A binder to this site on a bacterial GNAT family N-acetyltransferase had to accommodate mixed chemistry: aromatic and aliphatic side chains on helices, bordered by both positive and negative charges. Covering nonpolar surface sheds water favorably, but covering a charge is costly unless a partner is supplied.

Target sequence: MTASKLIRPLAEYKDSYLEALKEYHAEKRYLYQDIARLNANFDQFIKELRAEKGYPHQPYQDWVEPVRETVVWMVKDGDYLGTVDIRHRLNWHLEKWGGHVHFVIRPSIRGKGFGKKILKKAIPIINYLGIDKALLTVSPDNAAGIKIIESCGGKFEDETSETEQFPAMRRYWLDCT

Starting binder, a 78-residue minibinder: MLTLDEILALIRDKAESIDVNEDTVYDEFRRTLRYLRKNSKSYSDEDIKEIYNALRNLYKKVGLKLRISPEEFIKRVR

Folding the sequences together gives this model.
């Protein structure tokens, strides 16, 4: 049994990732990623994830300036466990809604401490990418996400107001130095 | 804190990126130097020289020459 680690995406995790993608689709996440298409050309998907140009996640009609991002996977014992997306800069939308960092653990292994682990392991990578204090946002309704952010040392800043166009979001600053 | 191997992997991964270009290579140099300066006591001169060599190889990937010596790079880190 090996320790979990963060890596840049690798094609060797194809089967595990595609199983995780089925789990994500059941909760309406990553619907943009078509399983049949990725199965047919997973090497290309890996190349696109390793590019820093920023892959549209959702919605594809995000009308904000794209920013560079780095995608890493947490893996353990040959299995894909989760993803961290690290945006190198904030645009106006990311300042309110998306933050520098988004992370997710595949549904089947949630509630086992991997959320805290993935965020803690990401901190030195976030700092390497030039971010001393990372903005994280989380829905007020996401108690698990709030607990993870706070347990890693995130400091509450404020909560944005819900509008017709945008949900309310709690904003936290995480010291990555 | 990143280990030497983790830093080397990040630099080498950039060299294999489908969108690598001069600007992203310059950004990688600046990021790496900034990170090393902040954490310089955690890395030996030998570690820093290995990182320099990885950056030099990254420069070559896009047709650039890294114009500082390894000794000057170490000096900038310290």
């Amino acid at each position: 049994m090996t320790a979990s680690k963060l890596i840049r995406p690798l094609a060797e995790y194809k089967d595990s990732y595609l199983e995780a993608l089925k789990e994500y689709h059941a909760e309406k996440r990553y619907l943009y990623q078509d399983i049949a298409r990725l199965n047919a050309n997973f090497d290309q998907f890996i190349k696109e994830l390793r590019a820093e140009k920023g892959y549209p996640h959702q919605p594809y009609q995000d009308w904000v300036e794209p920013v560079r991002e780095t995608v890493v996977w947490m893996v353990k014992d040959g299995d894909y466990l989760g993803t961290v997306d690290i945006r190198h800069r904030l645009n106006w939308h990311l300042e309110k809604w998306g933050g520098h960092v988004h992370f997710v653990i595949r549904p089947s292994i949630r509630g086992k401490g991997f959320g805290k682990k993935i965020l803690k392991k990401a901190i030195p990578i976030i700092n390497y990418l030039g971010i001393d204090k990372a903005l994280l946002t989380v829905s007020p309704d996401n108690a698990a996400g709030i607990k993870i952010i706070e347990s890693c040392g995130g400091k509450f800043e404020d909560e944005t107001s819900e509008t017709e166009q945008f949900p309310a979001m709690r904003r936290y600053w995480l010291d990555c130095t | 804190m990143l280990t030497l191997d983790e830093i080397l992997a990040l630099i080498r991964d950039k060299a294999e990126s489908i969108d690598v270009n001069e600007d992203t290579v310059y950004d990688e140099f600046r990021r790496t130097l900034r990170y090393l300066r902040k954490n310089s006591k955690s890395y030996s001169d030998e570690d820093i020289k290995e990182i320099y060599n990885a950056l030099r190889n990254l420069y070559k990937k896009v047709g650039l020459k890294l114009r500082i010596s390894p000794e000057e790079f170490i000096k900038r880190v310290r």

All structures and changes in binding described here were computed, and none was measured. Each round mutated the best design so far, called the reference, and was judged against it. Mutated residues belong to the binder, and their contact partners to the target.

Round 1 tested p.Leu10Val/p.Tyr35Thr. Leu10 had rested against target Tyr128, and Tyr35 against Asn127 and Tyr128. The pair left the predicted hold on the target much looser, and the starting design stayed. No reliable complex was modelled. Both replacements were shorter and β-branched, and may have left Tyr128 poorly covered.

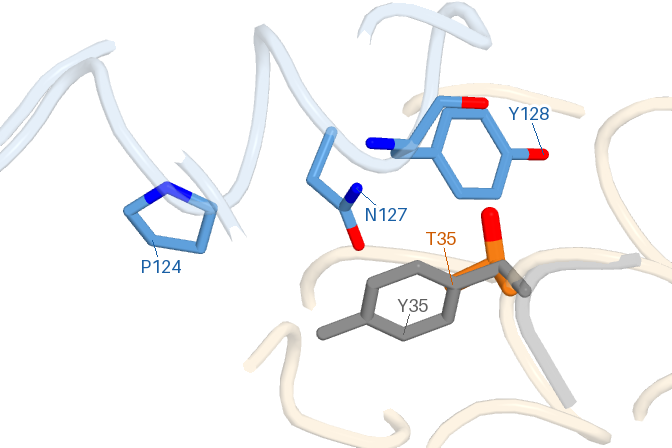
p.Tyr35Thr laid onto the earlier pose near target Pro124, Asn127 and Tyr128, with the old side chain gray, the new one orange and target residues blue. Dashes in these pictures mark polar contacts in a single prediction; some don't hold up in repeat predictions, and the text doesn't count them.

Round 2 introduced p.Ser17Asn/p.Arg31Asn. Ser17 had grazed target Arg50 and Ala51, while Arg31 formed a salt bridge with Glu52, hydrogen-bonded to His88 and lay against Leu129. Predicted binding increased, and this became the reference. Asn17 hydrogen-bonded to the Arg50 backbone, Asn31 kept only the Leu129 contact, and binder Ile18 left Ala51. The new bond may have outweighed these losses, although neither mutation was tested alone.

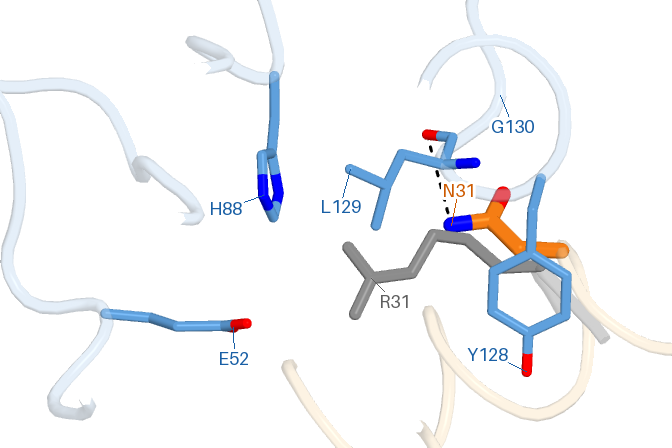
p.Arg31Asn with target Glu52, His88, Tyr128, Leu129 and Gly130.

In round 3, p.Leu2Val/p.Asn17Thr altered a leucine touching target Pro124 and Tyr128, and the asparagine bonded to Arg50. The variant was predicted to underperform the reference. Val2 met Pro124 and Ile125 but missed Tyr128, and Thr17 lay against Ala51 and Glu52 without the backbone bond. Binder Asp19 replaced Asp27 as the partner of target Arg68, while binder Glu28 and Asn31 lost packing. Shorter reach at either mutated position could have been responsible.

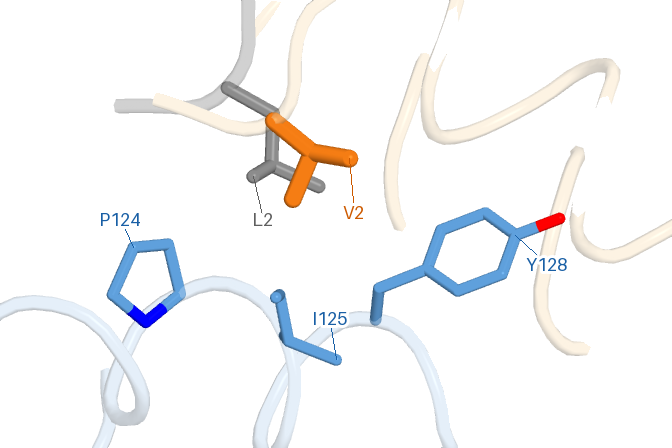
p.Leu2Val with target Pro124, Ile125 and Tyr128.

Round 4 examined p.Asp19Tyr/p.Thr32Met. Asp19 had contacted target Ala51, and Thr32 had both touched and hydrogen-bonded to Tyr128. The pair amounted to a severe downgrade in predicted binding. Its placement on the target was uncertain, but both residues were larger, and methionine may have crowded Tyr128.

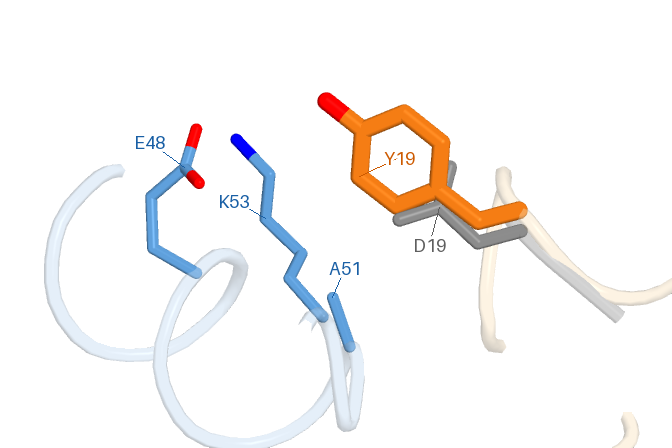
p.Asp19Tyr with target Glu48, Ala51 and Lys53.

Round 5 combined p.Leu2Val/p.Asn31Asp/p.Arg34Lys. Leu2 had contacted target Pro124 and Tyr128, and Asn31 had contacted Leu129; Arg34 touched Gly130 and paired with Asp132. Introduced into the reference, these mutations produced a large computed loss in binding. No dependable pose emerged. Placing a carboxylate beside nonpolar Leu129 was one plausible cost, and exchanging guanidinium for a less versatile amine was another.

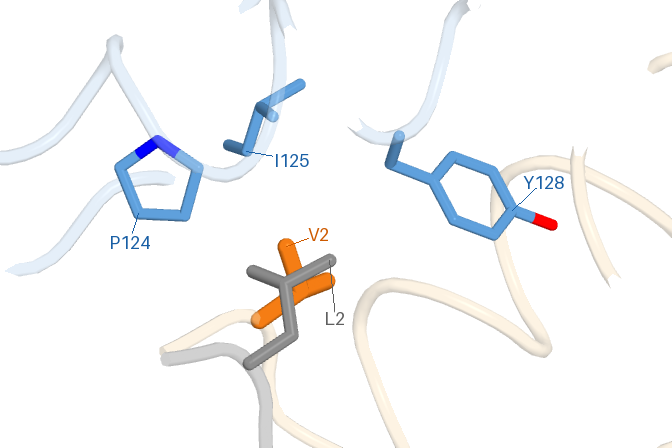
p.Leu2Val with target Pro124, Ile125 and Tyr128.

Round 6 applied p.Leu10Arg/p.Asn21His to a leucine adjoining target Tyr128 and a loop residue with no stable partner. Calculations indicated that the pair strongly disfavored complex formation. The binder could not be placed with confidence. Together with round 1, this suggested that position 10 needed a sufficiently large, nonpolar side chain.

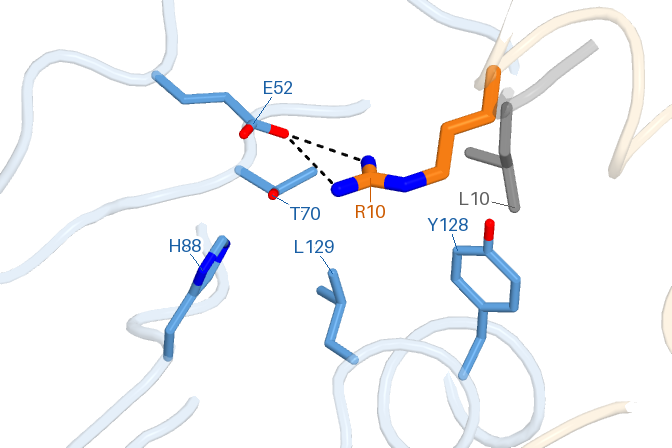
p.Leu10Arg with target Glu52, Thr70, His88, Tyr128 and Leu129.

Round 7 tested p.Leu2Tyr/p.Arg34Ile/p.Tyr35Thr. Leu2 and Tyr35 had both contacted target Tyr128, with Leu2 also reaching Pro124, while Arg34 engaged Gly130 and Asp132. The modelled grip became far looser, and no trustworthy arrangement was found. Isoleucine could not form a salt bridge and threonine offered no ring, so several losses may have compounded.

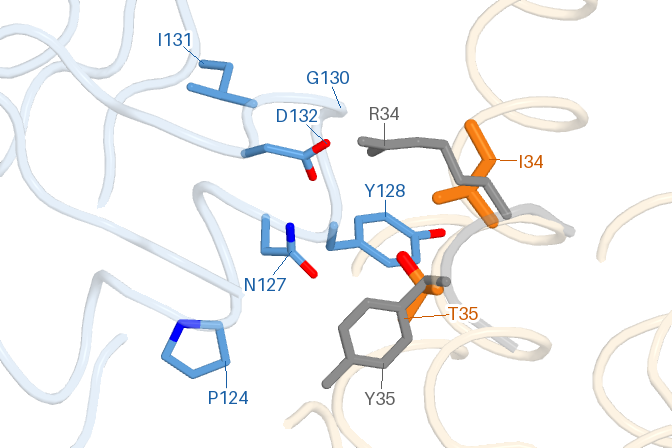
p.Arg34Ile/p.Tyr35Thr laid onto the earlier pose near target Pro124, Asn127, Tyr128, Gly130, Ile131 and Asp132.

Round 8 made the single mutation p.Asp27Glu, lengthening a residue that had paired with target Arg68. Predicted binding was essentially unchanged, and Asp27 was retained. Glu27 only brushed Arg68 and His88, suggesting that the salt bridge contributed little, as is common when water competes for both charges.

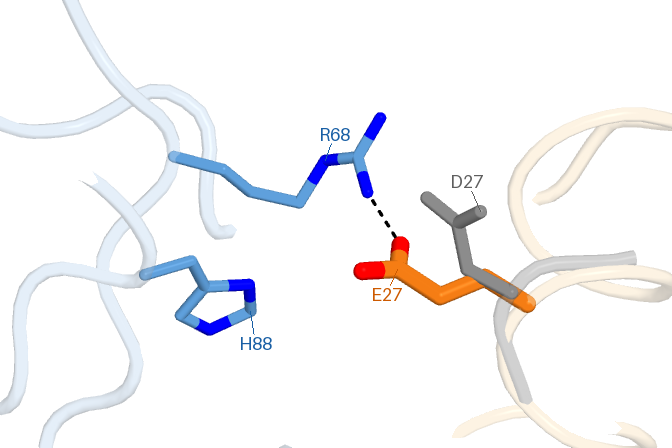
p.Asp27Glu with target Arg68 and His88.

Round 9 introduced p.Thr24Met/p.Thr32Ala/p.Arg78Leu. Thr24 had touched target Arg68, Thr32 had packed against and hydrogen-bonded to Tyr128, and Arg78 had no lasting contact. The variant outperformed the reference in the prediction and replaced it. Met24 spanned Glu52 and Arg68, Ala32 still touched Tyr128, and Leu78 remained unengaged. Binder Asn31 also reached Tyr128. Methionine may have covered the aliphatic stems of the charged residues while alanine let the helix settle closer, but their contributions were not separated.

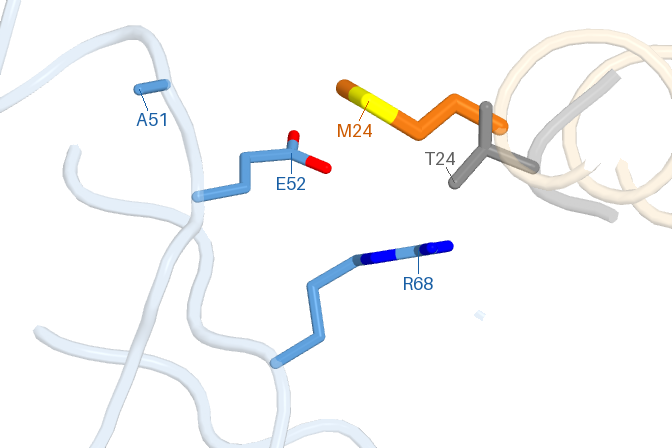
p.Thr24Met with target Ala51, Glu52 and Arg68.

In round 10, p.Ile11Thr/p.Asp13Met changed an isoleucine that skimmed target Tyr128 and an aspartate that formed salt bridges with Arg8 and Arg50. This was a major downgrade to expected binding. Thr11 remained marginal, and Met13 lay against both arginines without neutralizing them. Binder Glu16 picked up Arg8, while binder Ile18 lost Lys47. Removal of the carboxylate was the likeliest cause, although Thr11 might also have disturbed the binder's fold.

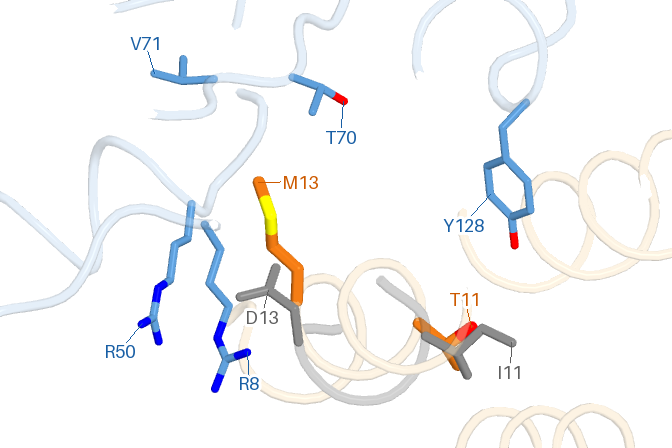
p.Ile11Thr/p.Asp13Met with target Arg8, Arg50, Thr70, Val71 and Tyr128.

Round 11 examined p.Glu28Ser alone. Glu28 had lain against target Tyr128 and hydrogen-bonded to it. The mutation produced a large loss in predicted binding. Ser28 scarcely reached the tyrosine, and binder Ile18 again lost Lys47. Glutamate apparently provided both the length to cover the ring and an acceptor for its hydroxyl.

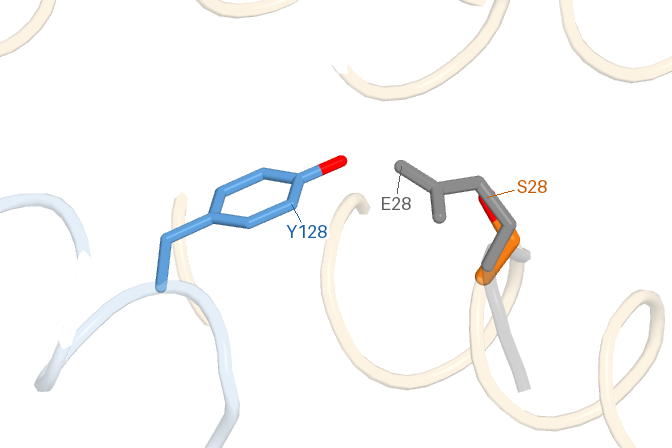
p.Glu28Ser with target Tyr128.

Round 12 applied p.Ala32Val/p.Tyr35Trp, enlarging two residues that had contacted target Tyr128. Calculations indicated that complex formation was disfavored. Both replacements still touched Tyr128, Trp35 added Pro124, and binder Asp13 gained packing against target Arg50. The contacts did not explain the decline, though extra bulk may have strained the fit.

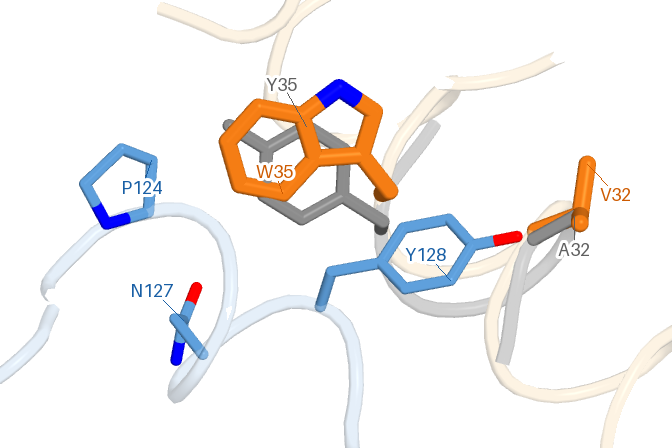
p.Ala32Val/p.Tyr35Trp with target Pro124, Asn127 and Tyr128.

Round 13 tested p.Ile18Glu/p.Ser42Gly. Ile18 had rested on target Lys47, whereas Ser42 had no regular partner. The predicted hold tightened, and both mutations were carried forward. Glu18 formed a salt bridge with Lys47, and Gly42 stayed out of contact. Charge pairing probably suited the lysine better than nonpolar packing did, although an effect of glycine could not be excluded.

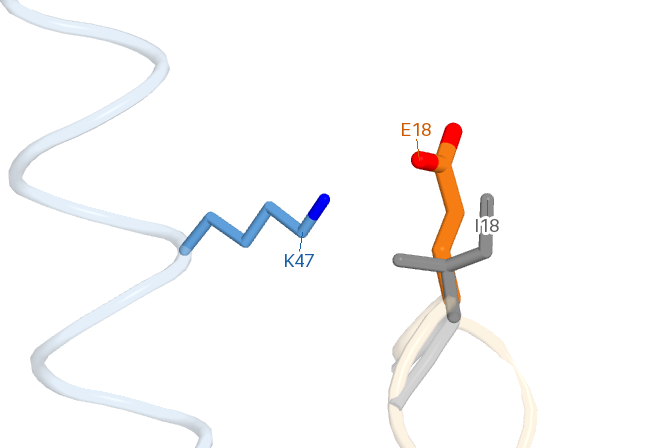
p.Ile18Glu with target Lys47.

Round 14 introduced p.Leu4Ala at a first-helix position without persistent target contact. Computed binding increased, making this the new reference. Ala4 did not engage the target either, so contacts offered no explanation. An indirect effect of helix-favoring alanine was possible.

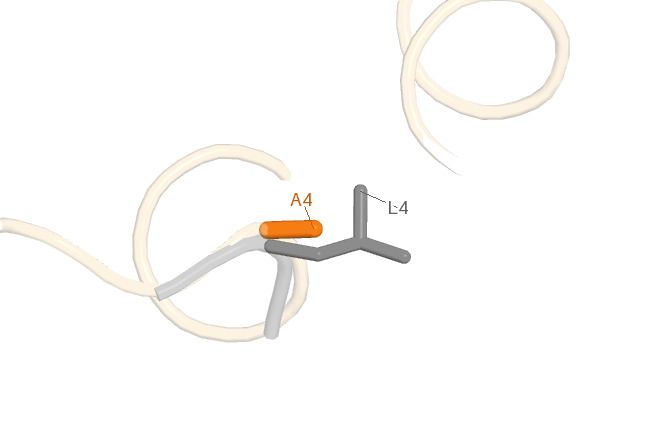
p.Leu4Ala, with no target residue close enough to be drawn.

Round 15 combined p.Ala32Met/p.Tyr35Leu. Ala32 had adjoined target Tyr128, and Tyr35 had covered Asn127 and Tyr128. The variant was predicted to fall far short of the reference, and its pose was unresolved. Results here and earlier were consistent with limited room at position 32 and a preference for the tyrosine ring at 35, although neither position was varied alone.

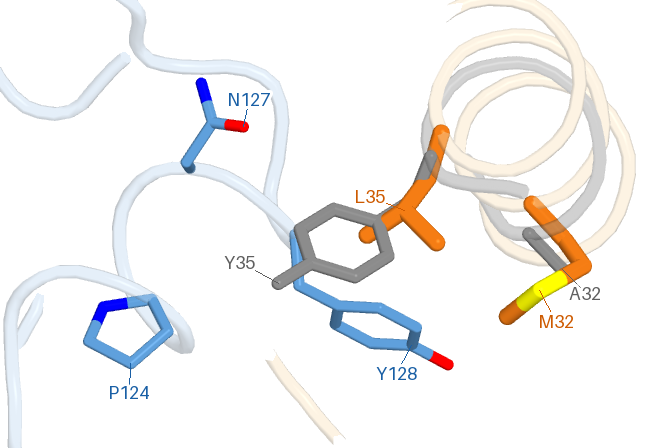
p.Ala32Met/p.Tyr35Leu with target Pro124, Asn127 and Tyr128.

In round 16, p.Ile7Lys/p.Glu28Trp replaced two residues touching target Tyr128, the glutamate also through a hydrogen bond. The pair was a steep downgrade to predicted binding and yielded no credible complex. Lysine brought charge into a nonpolar contact, while tryptophan, like serine before it, lacked the carboxylate. Either could have been costly.

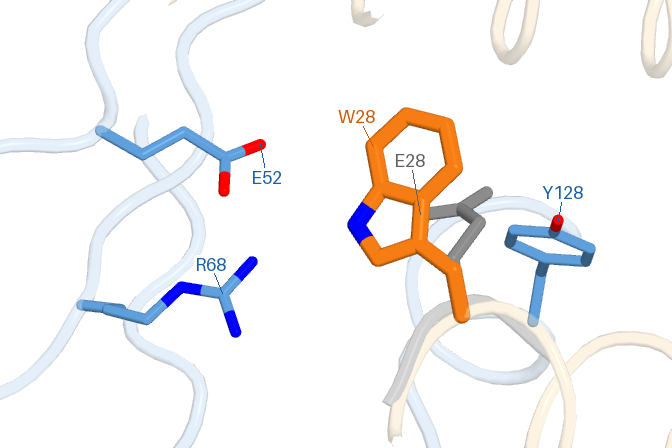
p.Glu28Trp laid onto the earlier pose near target Glu52, Arg68 and Tyr128.

Round 17 examined p.Met1Leu/p.Lys38Tyr. Met1 had grazed target Pro124, and Lys38 had paired with Asp132. The mutations produced a loss in modelled binding. Leu1 remained peripheral and Tyr38 found no stable partner, pointing to the missing salt bridge as the probable cause.

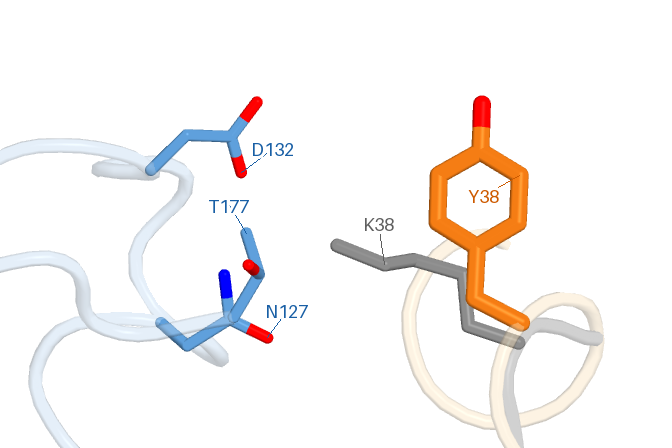
p.Lys38Tyr with target Asn127, Asp132 and Thr177.

Round 18 tested p.Leu2Val/p.Arg34Glu. Leu2 had contacted target Pro124, Ile125 and Tyr128, while Arg34 hydrogen-bonded to the Asn127 backbone and paired with Asp132. Calculations indicated that the pair strongly disfavored the complex. Val2 kept the same partners, but Glu34 disengaged. The charge reversal probably dominated, removing arginine's bonds and putting an acid near Asp132.

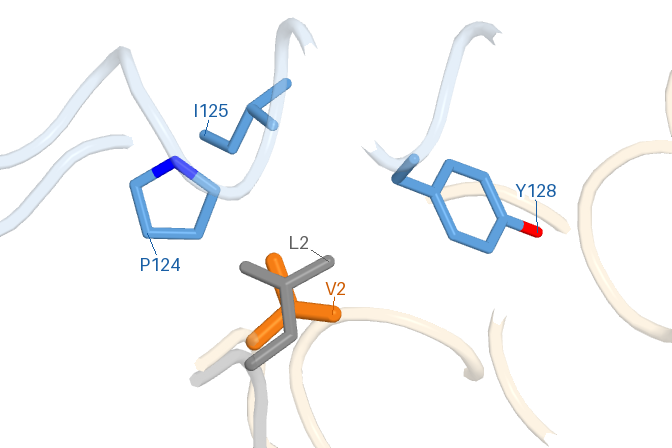
p.Leu2Val with target Pro124, Ile125 and Tyr128.

The best design overall came from round 14 and carried p.Leu4Ala/p.Ser17Asn/p.Ile18Glu/p.Thr24Met/p.Arg31Asn/p.Thr32Ala/p.Ser42Gly/p.Arg78Leu. It was predicted to bind far better than the starting design, with a confidently modelled interface.

Final binder: MLTADEILALIRDKAENEDVNEDMVYDEFRNALRYLRKNSKGYSDEDIKEIYNALRNLYKKVGLKLRISPEEFIKRVL

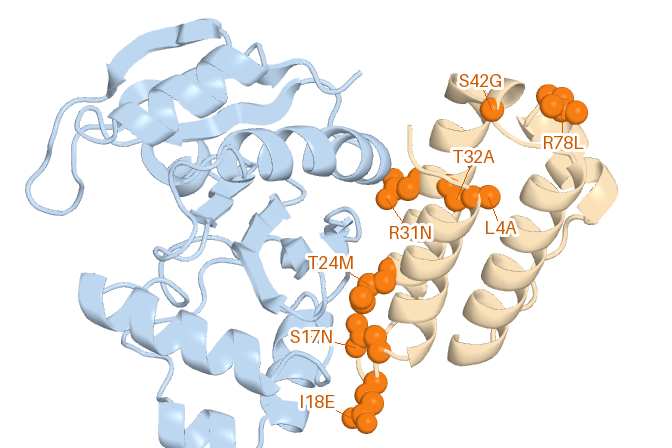
The whole final complex, with the target pale blue, the binder pale orange and side chains differing from the start as orange spheres.

Overall, the predictions favored a snug enclosure of target Tyr128. The binder supplied aliphatic side chains at positions 2, 7 and 10, a hydrogen-bonding glutamate at 28, neutral asparagine at 31, small alanine at 32 and tyrosine at 35. Around this center they favored complementary charges: binder Asp13 for target Arg8 and Arg50, binder Glu18 for target Lys47, and binder Arg34 and Lys38 for target Asp132. Binder Asn17 bonded to the target's Arg50 backbone, and binder Met24 covered target Glu52 and Arg68.

The predictions argued against shortening binder residues 2, 10, 28 or 35, adding bulk at 32 or 35, placing charge at 7, 10 or 31, and removing or reversing the charges at 13, 34 and 38. Most of these preferences were inferred from combined mutations; the clearest isolated evidence at the interface supported keeping binder Glu28 against target Tyr128.